The patch this nanobody covered on its target, an Hfq-related domain-containing protein from Cyanophyceae, ran from the end of a helix, across neighboring strands and out to a polar turn. It offered a mix of greasy side chains, charged ones and exposed backbone.

Target sequence: MAITDFDTSLPSIRQVQNLIKQAAALDFKLVTGDLIKGRILWQDPDCICVVDENSQQITIWKSAIAYFKSVNG

Starting nanobody: QVQLVESGGGLVQPGGSLRLSCAASRSISSLYYMGWYRQAPGKERESVASHFRGGAALYADSVKGRFTISRDNAKNTVYLQMNSLKPEDTAVYYCTTRRLGTPPFSWGQGTQVTVSS

Co-folded model of the target and the binder:
């Protein structure tokens, strides 16, 4: 039986890996309409963990993200 | 594995200052993330300050303007400068770290800060 693989060949996974490496400031727009501002601490296949502007860690299910973008860009 | 040793805690009057230190057993210049957390009796541990490689520093609302996190790579030490201390800052303070490409976190033993008159 295949266990869910973390496929690093996907462009979206590579993009997040690069943003982590850069400690980039990001805006995450959730499907709920909420805006989360922060920097990615880690990711796994299903989640992105973000440290927000108040130093609080927020684990976001990737399926709840409508889009994200770099600050100033 | 990075070992972390916190120091600089103690008893201080309200309005006073303390500087916490977190000494790392290995070079901190390669560490992606350094953070300070605190836990008061009967409360959950909470994030106080975060410092990312590249210089970004983030703070809990309750400490903004009073606390400053910094790194000294030459001494392999992270500092938390705490000014204008209040009784609600009383807690055990822990430092933590994360490297890229390694297990997510190392934790120190903690240092007690007590703010009382």
């Amino acid at each position: 039986m295949a266990i869910t693989d973390f496929d690093t060949s996907l462009p979206s996974i590579r993009q997040v890996q690069n943003l982590i490496k850069q400690a980039a400031a990001l805006d995450f727009k959730l499907v709920t309409g909420d805006l989360i501002k922060g920097r990615i601490l880690w990711q796994d296949p299903d989640c992105i963990c973000v440290v927000d502007e108040n130093s609080q860690q927020i684990t976001i299910w990737k399926s709840a993200i409508a889009y994200f973008k770099s600050v100033n860009g | 594995q990075v070992q972390l040793v916190e120091s600089g805690g103690g008893l201080v009057q309200p309005g006073g200052s303390l500087r916490l230190s977190c000494a790392a057993s290995r070079s901190i210049s390669s560490l992606y993330y350094m953070g300070w957390y605190r836990q008061a009796p009967g409360k959950e541990r909470e994030s106080v300050a975060s410092h990312f490689r590249g210089g970004a520093a983030l703070y809990a609302d309750s400490v903004k303007g009073r606390f400053t996190i910094s790194r000294d790579n030459a001494k392999n030490t992270v500092y938390l400068q705490m000014n204008s201390l209040k009784p609600e800052d009383t807690a055990v303070y822990y430092c933590t770290t994360r490297r890229l490409g390694t297990p997510p976190f190392s934790w120190g033993q903690g240092t007690q800060v007590t703010v009382s008159s």

Residues are numbered sequentially along each chain, not by an antibody scheme. All the structures and binding effects described here came from computation, with nothing measured in a lab.

In the starting model, the binder's CDR1 lay against the target's helix and Leu41, CDR2 reached over Arg39 and Val51, and CDR3 met Leu41 and Trp42. Framework residues, along with CDR2's Ser50, hydrogen-bonded to the target's stretch from Asn54 to Gln57. Each variant made a few swaps in the best design so far, called the parent, and was judged against it.

The first variant combined Tyr32Asn in CDR1 with Ala56Thr in CDR2 and was computed to be unfavorable. The binder's Tyr32 had rested on the target's Ile20, Ala23 and Leu41 while hydrogen-bonding to the backbone of Ile20 and Ile40, and Ala56 had sat against the target's Arg39. The variant could not be placed reliably. A short asparagine may have left too much of the tyrosine's space unfilled, though the two swaps could not be separated.

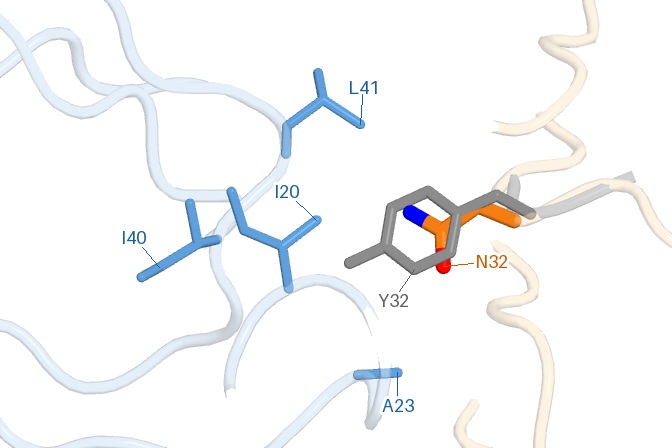
Tyr32Asn laid onto the parent's pose, with the old side chain in gray, the new one in orange and the target's Ile20, Ala23, Ile40 and Leu41 in blue. The close-ups each come from a single predicted structure, whose polar contacts are dashed; the text counts only contacts that most of the models share.

Arg53Lys and Tyr59Asp, both in CDR2, left predicted binding about level. Before and after, position 53 only grazed the target's Ala23, and position 59 only grazed its Glu53, Asn54 and Ser55. Elsewhere, the binder's Asp61 settled against the target's Asn54 and its Leu100 against Ile20, without a net benefit. The parent stayed.

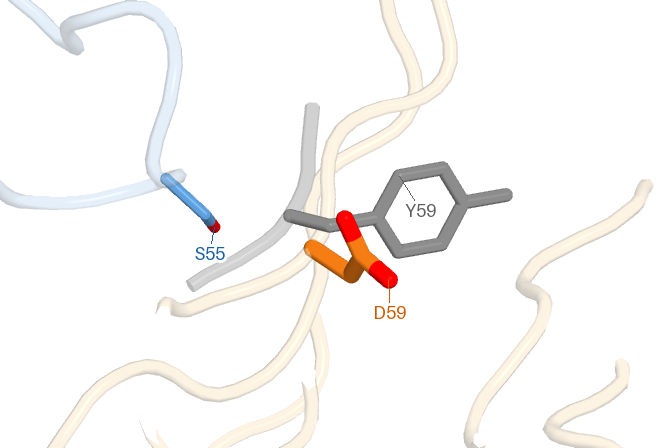
Tyr59Asp beside the target's Ser55.

Phe52Asp and Leu58Lys in CDR2, together with Arg98Tyr in CDR3, brought a large predicted loss. In the parent, Phe52 had nestled among the target's Ala23, Arg39 and Val51, Leu58 had leaned on Ser55, and Arg98 had lain across Leu41 and Trp42. With all three altered, no dependable complex emerged. Putting charges where two hydrophobic side chains had been was a plausible cause.

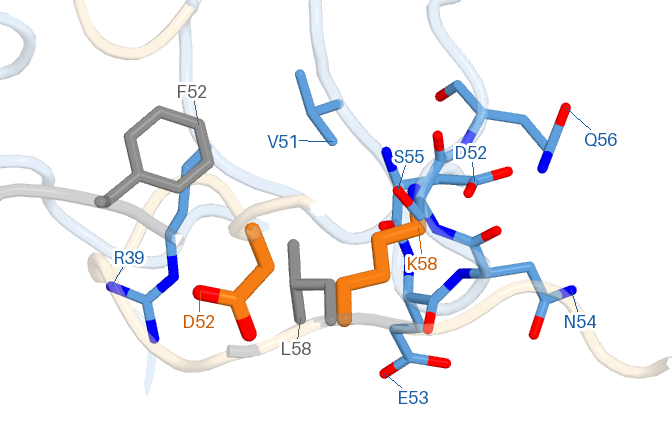
Phe52Asp and Leu58Lys overlaid on the parent's pose, near the target's Arg39, Val51 and Ser55.

Pairing Phe52Asp with Tyr59Asn was computed to be strongly unfavorable, and the binder's position was again uncertain. Since Tyr59 had hardly engaged the target, suspicion fell on position 52. An aspartate near the target's Arg39 might look like a salt bridge in waiting, but it could not replace an aromatic ring's cover over Ala23 and Val51, and a carboxylate is costly to pull out of water.

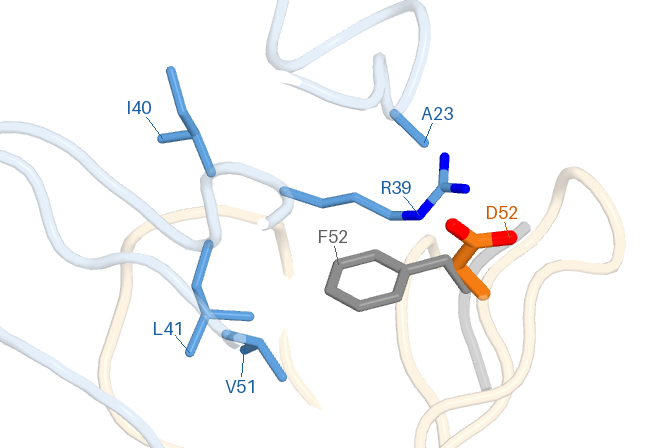
Phe52Asp set into the parent's pose, among the target's Ala23, Arg39 and Val51.

Tyr32Asn and Ala56Thr returned alongside Gly54Asn in CDR2, for a predicted gain. Asn32 kept a hydrogen bond to the backbone of the target's Ile20 but gave up the tyrosine's other contacts, while Thr56 sat against Arg39 as alanine had. The binder's Gly54 had made no lasting contact, whereas its new asparagine hydrogen-bonded to the backbone of the target's Gln22. Only Gly54Asn distinguished this variant from the first, so it accounted for the turnaround, probably because its amide found a free backbone group at the helix end. All three swaps went into the new parent.

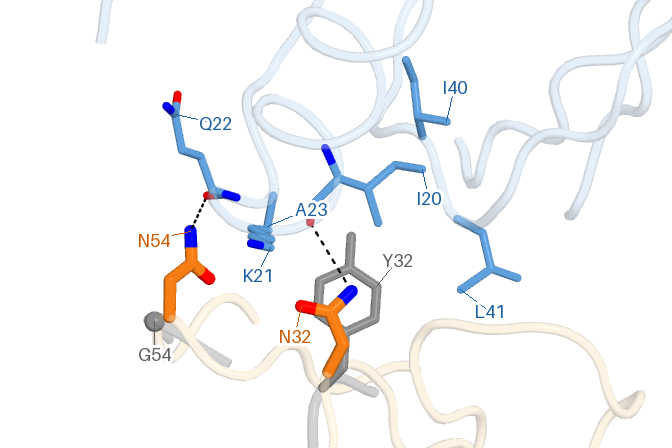
Tyr32Asn and Gly54Asn along the target's Ile20, Lys21, Gln22 and Ala23.

A steep predicted loss followed from Arg53Asn in CDR2 and Leu100Asn in CDR3. The binder's Arg53 had no stable partner, but in this parent Leu100 lay against the target's Ile20 and Lys21. The variant found no convincing placement, perhaps because a polar amide was a poor substitute for leucine against the helix.

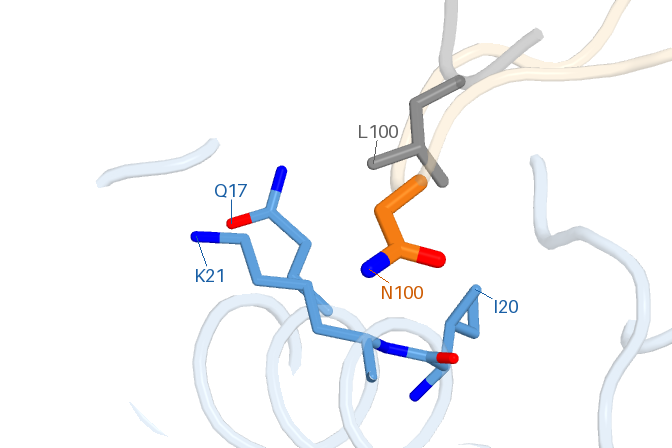
Leu100Asn near the target's Gln17, Ile20 and Lys21.

Arg53Asn with Arg98Leu was computed to be favorable. Position 53 still made no consistent contact. Leu98 took over the arginine's place on the target's Leu41 and Trp42, and the binder's Pro103 now also rested on Trp42. Leucine likely suited this greasy spot because it covered it without bringing a charge along, although neither swap was tested alone. Both were kept, and the result pointed to Leu100Asn as the likelier problem in the previous variant.

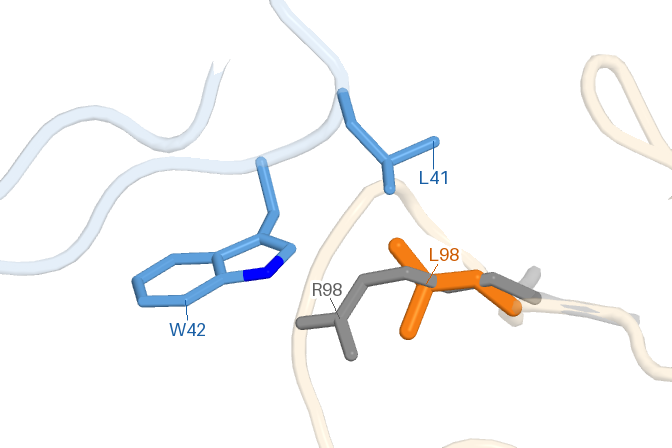
Arg98Leu against the target's Leu41 and Trp42.

Tyr33Lys in CDR1 and Thr102Ser in CDR3 produced a heavy predicted loss. The binder's Tyr33 had pressed against the target's Leu41, while Thr102 had merely brushed Trp42. No trustworthy arrangement was found for the variant. Replacing a broad ring with a flexible, charged chain beside Leu41 seemed the more disruptive change.

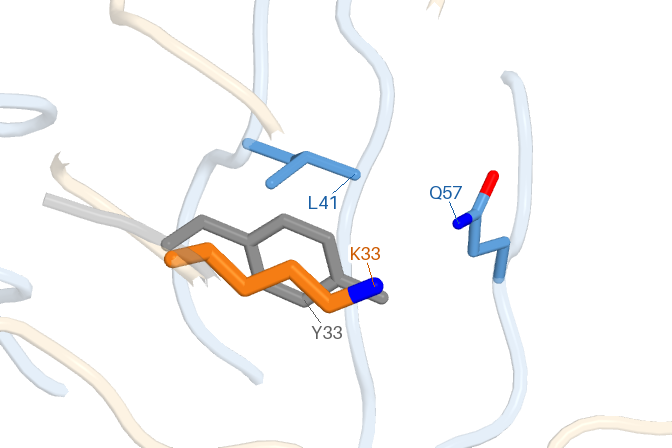
Tyr33Lys superimposed on the parent's pose, with the target's Leu41 and Gln57.

Next came Asn32His in CDR1 with Leu100Phe and Pro103Asp in CDR3, a set computed to be very unfavorable. At stake were Asn32's hydrogen bond to the target's Ile20 backbone and Pro103's contact with Trp42. Leu100 by now only skimmed the target's Gln17. The modelled complex was too uncertain to assign blame, but aspartate would have put a charge next to the tryptophan and removed proline's restraint on the loop.

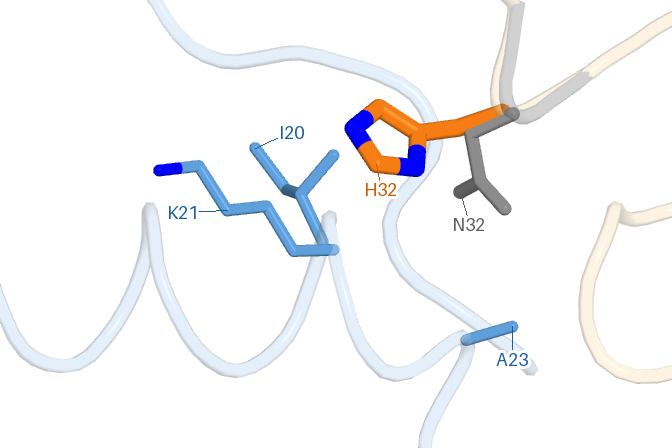
Asn32His laid onto the parent's pose, beside the target's Ile20, Lys21 and Ala23.

For Ser50Gly in CDR2 and Gly101Lys in CDR3, the result was a large predicted loss. The binder's Ser50 had hydrogen-bonded to the target's Ser55 through both backbone and side chain, and Gly101 had hovered close to Ile20, Leu41, Trp42 and Gln43. The variant had no clear binding position. Glycine at 50 removed a bonding hydroxyl, and lysine at 101 may have been too bulky for a space where glycine fitted.

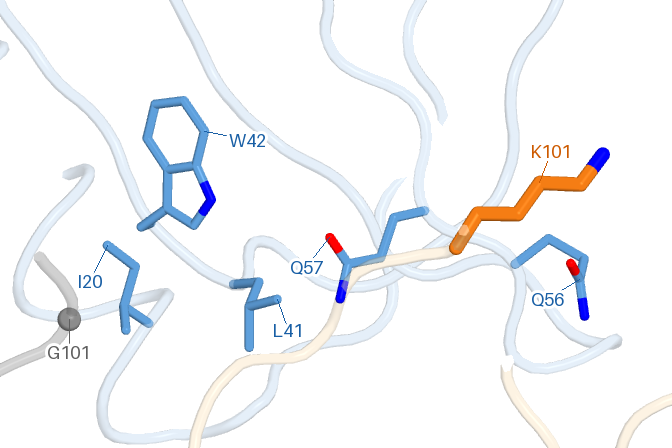
Gly101Lys placed in the parent's pose, near the target's Ile20, Leu41 and Trp42.

Asn32Ile, with Thr56Ala restoring the original CDR2 residue, gave a predicted gain. The binder's position 32 traded its hydrogen bond to the Ile20 backbone for nonpolar contact with the target's Ile20 and Lys21, and position 56 stayed against Arg39. The visible change was therefore at 32, where isoleucine plausibly matched the helix's hydrocarbon surface, including the long stem of the lysine. The return to alanine may also have helped. This variant became the parent.

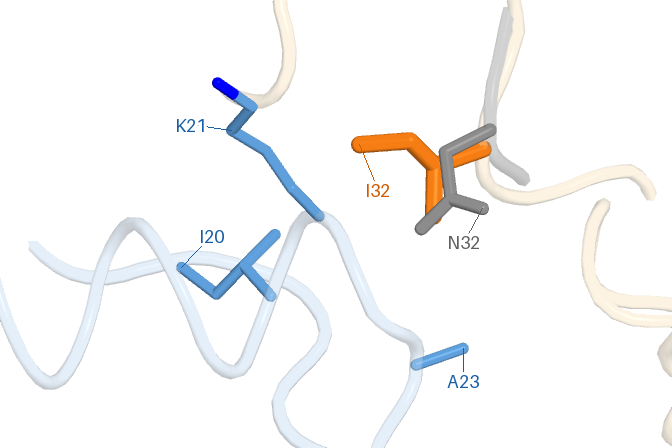
Asn32Ile beside the target's Ile20, Lys21 and Ala23.

Tyr33Asp, Phe52Ile and Asn54Asp were computed to be sharply unfavorable together. They removed the binder's rings from the target's Leu41 and from the site formed by Ala23, Arg39 and Val51. They also altered the binder's Asn54, which in this parent hydrogen-bonded to the backbone of both Gln22 and Ala23. Aspartate resembles asparagine in shape, but its side chain cannot donate a hydrogen bond to a carbonyl. With no credible model of the complex, any of the three could have been responsible.

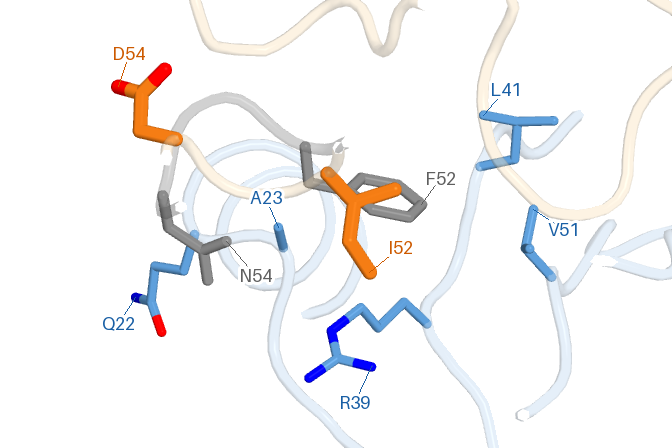
Phe52Ile and Asn54Asp overlaid on the parent's pose, with the target's Gln22, Ala23, Arg39 and Val51.

Phe52Tyr and Tyr59Asn amounted to a major predicted loss. Tyr52 still met the target's Ala23 and Arg39 but no longer Val51, and the binder's Ala56 came away from Arg39. Position 59 remained on the fringe. The extra hydroxyl may have shifted the ring out of a snug site, though a cost from Tyr59Asn could not be excluded.

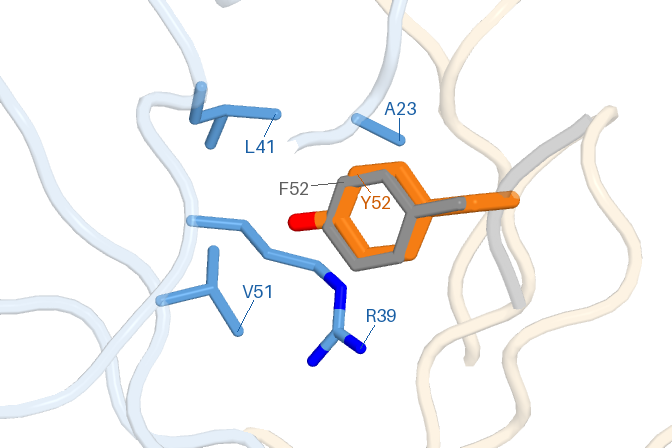
Phe52Tyr among the target's Ala23, Arg39, Leu41 and Val51.

Ala56Ser and Leu58Val in CDR2 were computed to be roughly neutral. Ser56 hydrogen-bonded to the target's Arg39 where alanine had simply rested on it, and Val58 touched the target's Glu53 as well as Ser55. A hydrogen bond at an exposed edge often just replaces one with water, which may be why nothing was gained. The parent was retained.

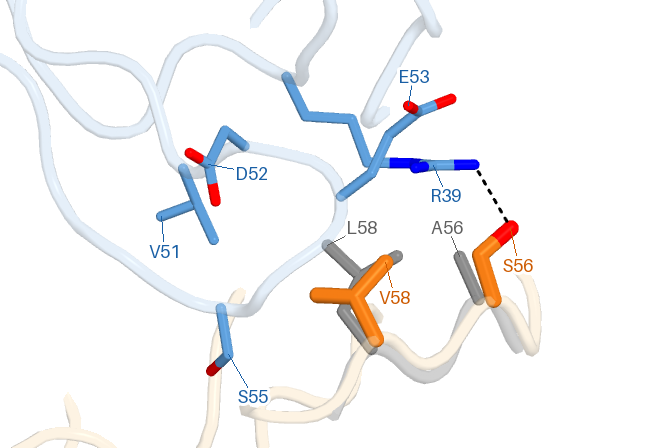
Leu58Val and Ala56Ser near the target's Arg39, Glu53 and Ser55.

The combination of Ile32Gln, Asn54Leu and Tyr59Thr was a predicted loss. Gln32 hydrogen-bonded to the backbone of the target's Lys21 and touched Ala23, but abandoned Ile20. Leu54 could not make the asparagine's backbone bonds and only glanced off Lys21 and Gln22, while position 59 stayed peripheral. The binder seemed to prefer the parent's arrangement, nonpolar at 32 and polar at 54, to the reverse.

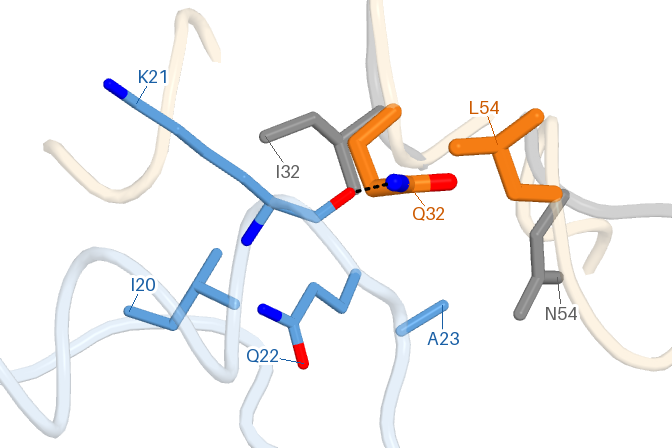
Ile32Gln and Asn54Leu along the target's Ile20, Lys21, Gln22 and Ala23.

Tyr33His and Leu98Ile were computed to be strongly unfavorable. His33 still lay on the target's Leu41, and Ile98 on Leu41 and Trp42. The binder's Asn53 picked up a hydrogen bond to the backbone of the target's Lys21, while Ile32 lost touch with that residue. These modest shifts did not explain so large a drop.

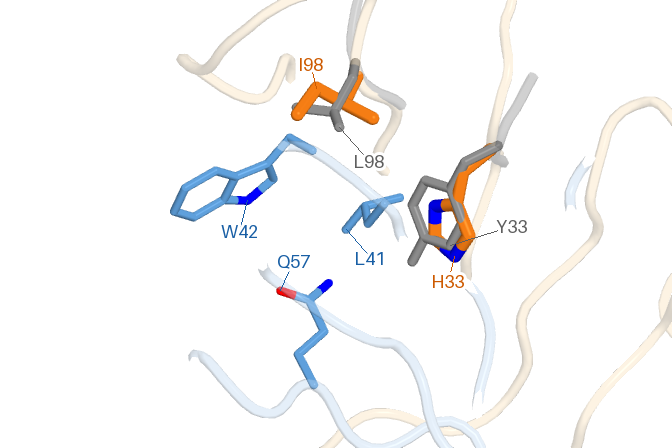
Leu98Ile and Tyr33His around the target's Leu41, Trp42 and Gln57.

The best design overall was the parent created by Asn32Ile and Thr56Ala. It differed from the start by Tyr32Ile, Arg53Asn, Gly54Asn and Arg98Leu, which together gave a large predicted gain and a confidently modelled interface.

Final nanobody: QVQLVESGGGLVQPGGSLRLSCAASRSISSLIYMGWYRQAPGKERESVASHFNNGAALYADSVKGRFTISRDNAKNTVYLQMNSLKPEDTAVYYCTTLRLGTPPFSWGQGTQVTVSS

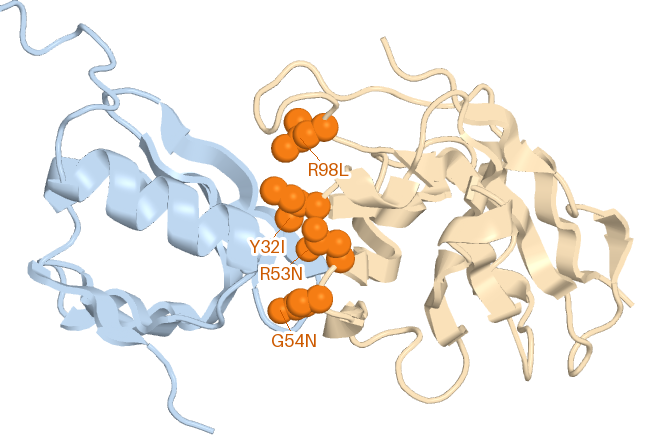
The whole final complex, with the target in pale blue, the binder in pale orange and the side chains that differ from the start as orange spheres.

Against this target, the predictions favored nonpolar cover over the greasy center: the binder's Tyr33, Leu98 and Phe105 on Leu41, Leu98 and Pro103 on Trp42, and Ile32 on Ile20 and Lys21. They also favored phenylalanine at 52, among the target's Ala23, Arg39 and Val51. Polar side chains belonged at the edges. The binder's Asn54, the one swap whose contribution was isolated, bonded to the backbone of Gln22 and Ala23, while Tyr37, Ser47, Ser50 and Lys64 held the target's polar stretch from Asn54 to Gln57. Positions 53, 56 and 58 looked more forgiving.

The changes to avoid, with the caveat that they came in combinations, were new charges against the hydrophobic patch, bulk at the binder's Gly101, and removal of the hydrogen-bonding groups at 50 and 54. Every variant that altered Tyr33 or Phe52 was a large predicted loss, even with a close relative in place, so the predictions favored leaving both rings as they were.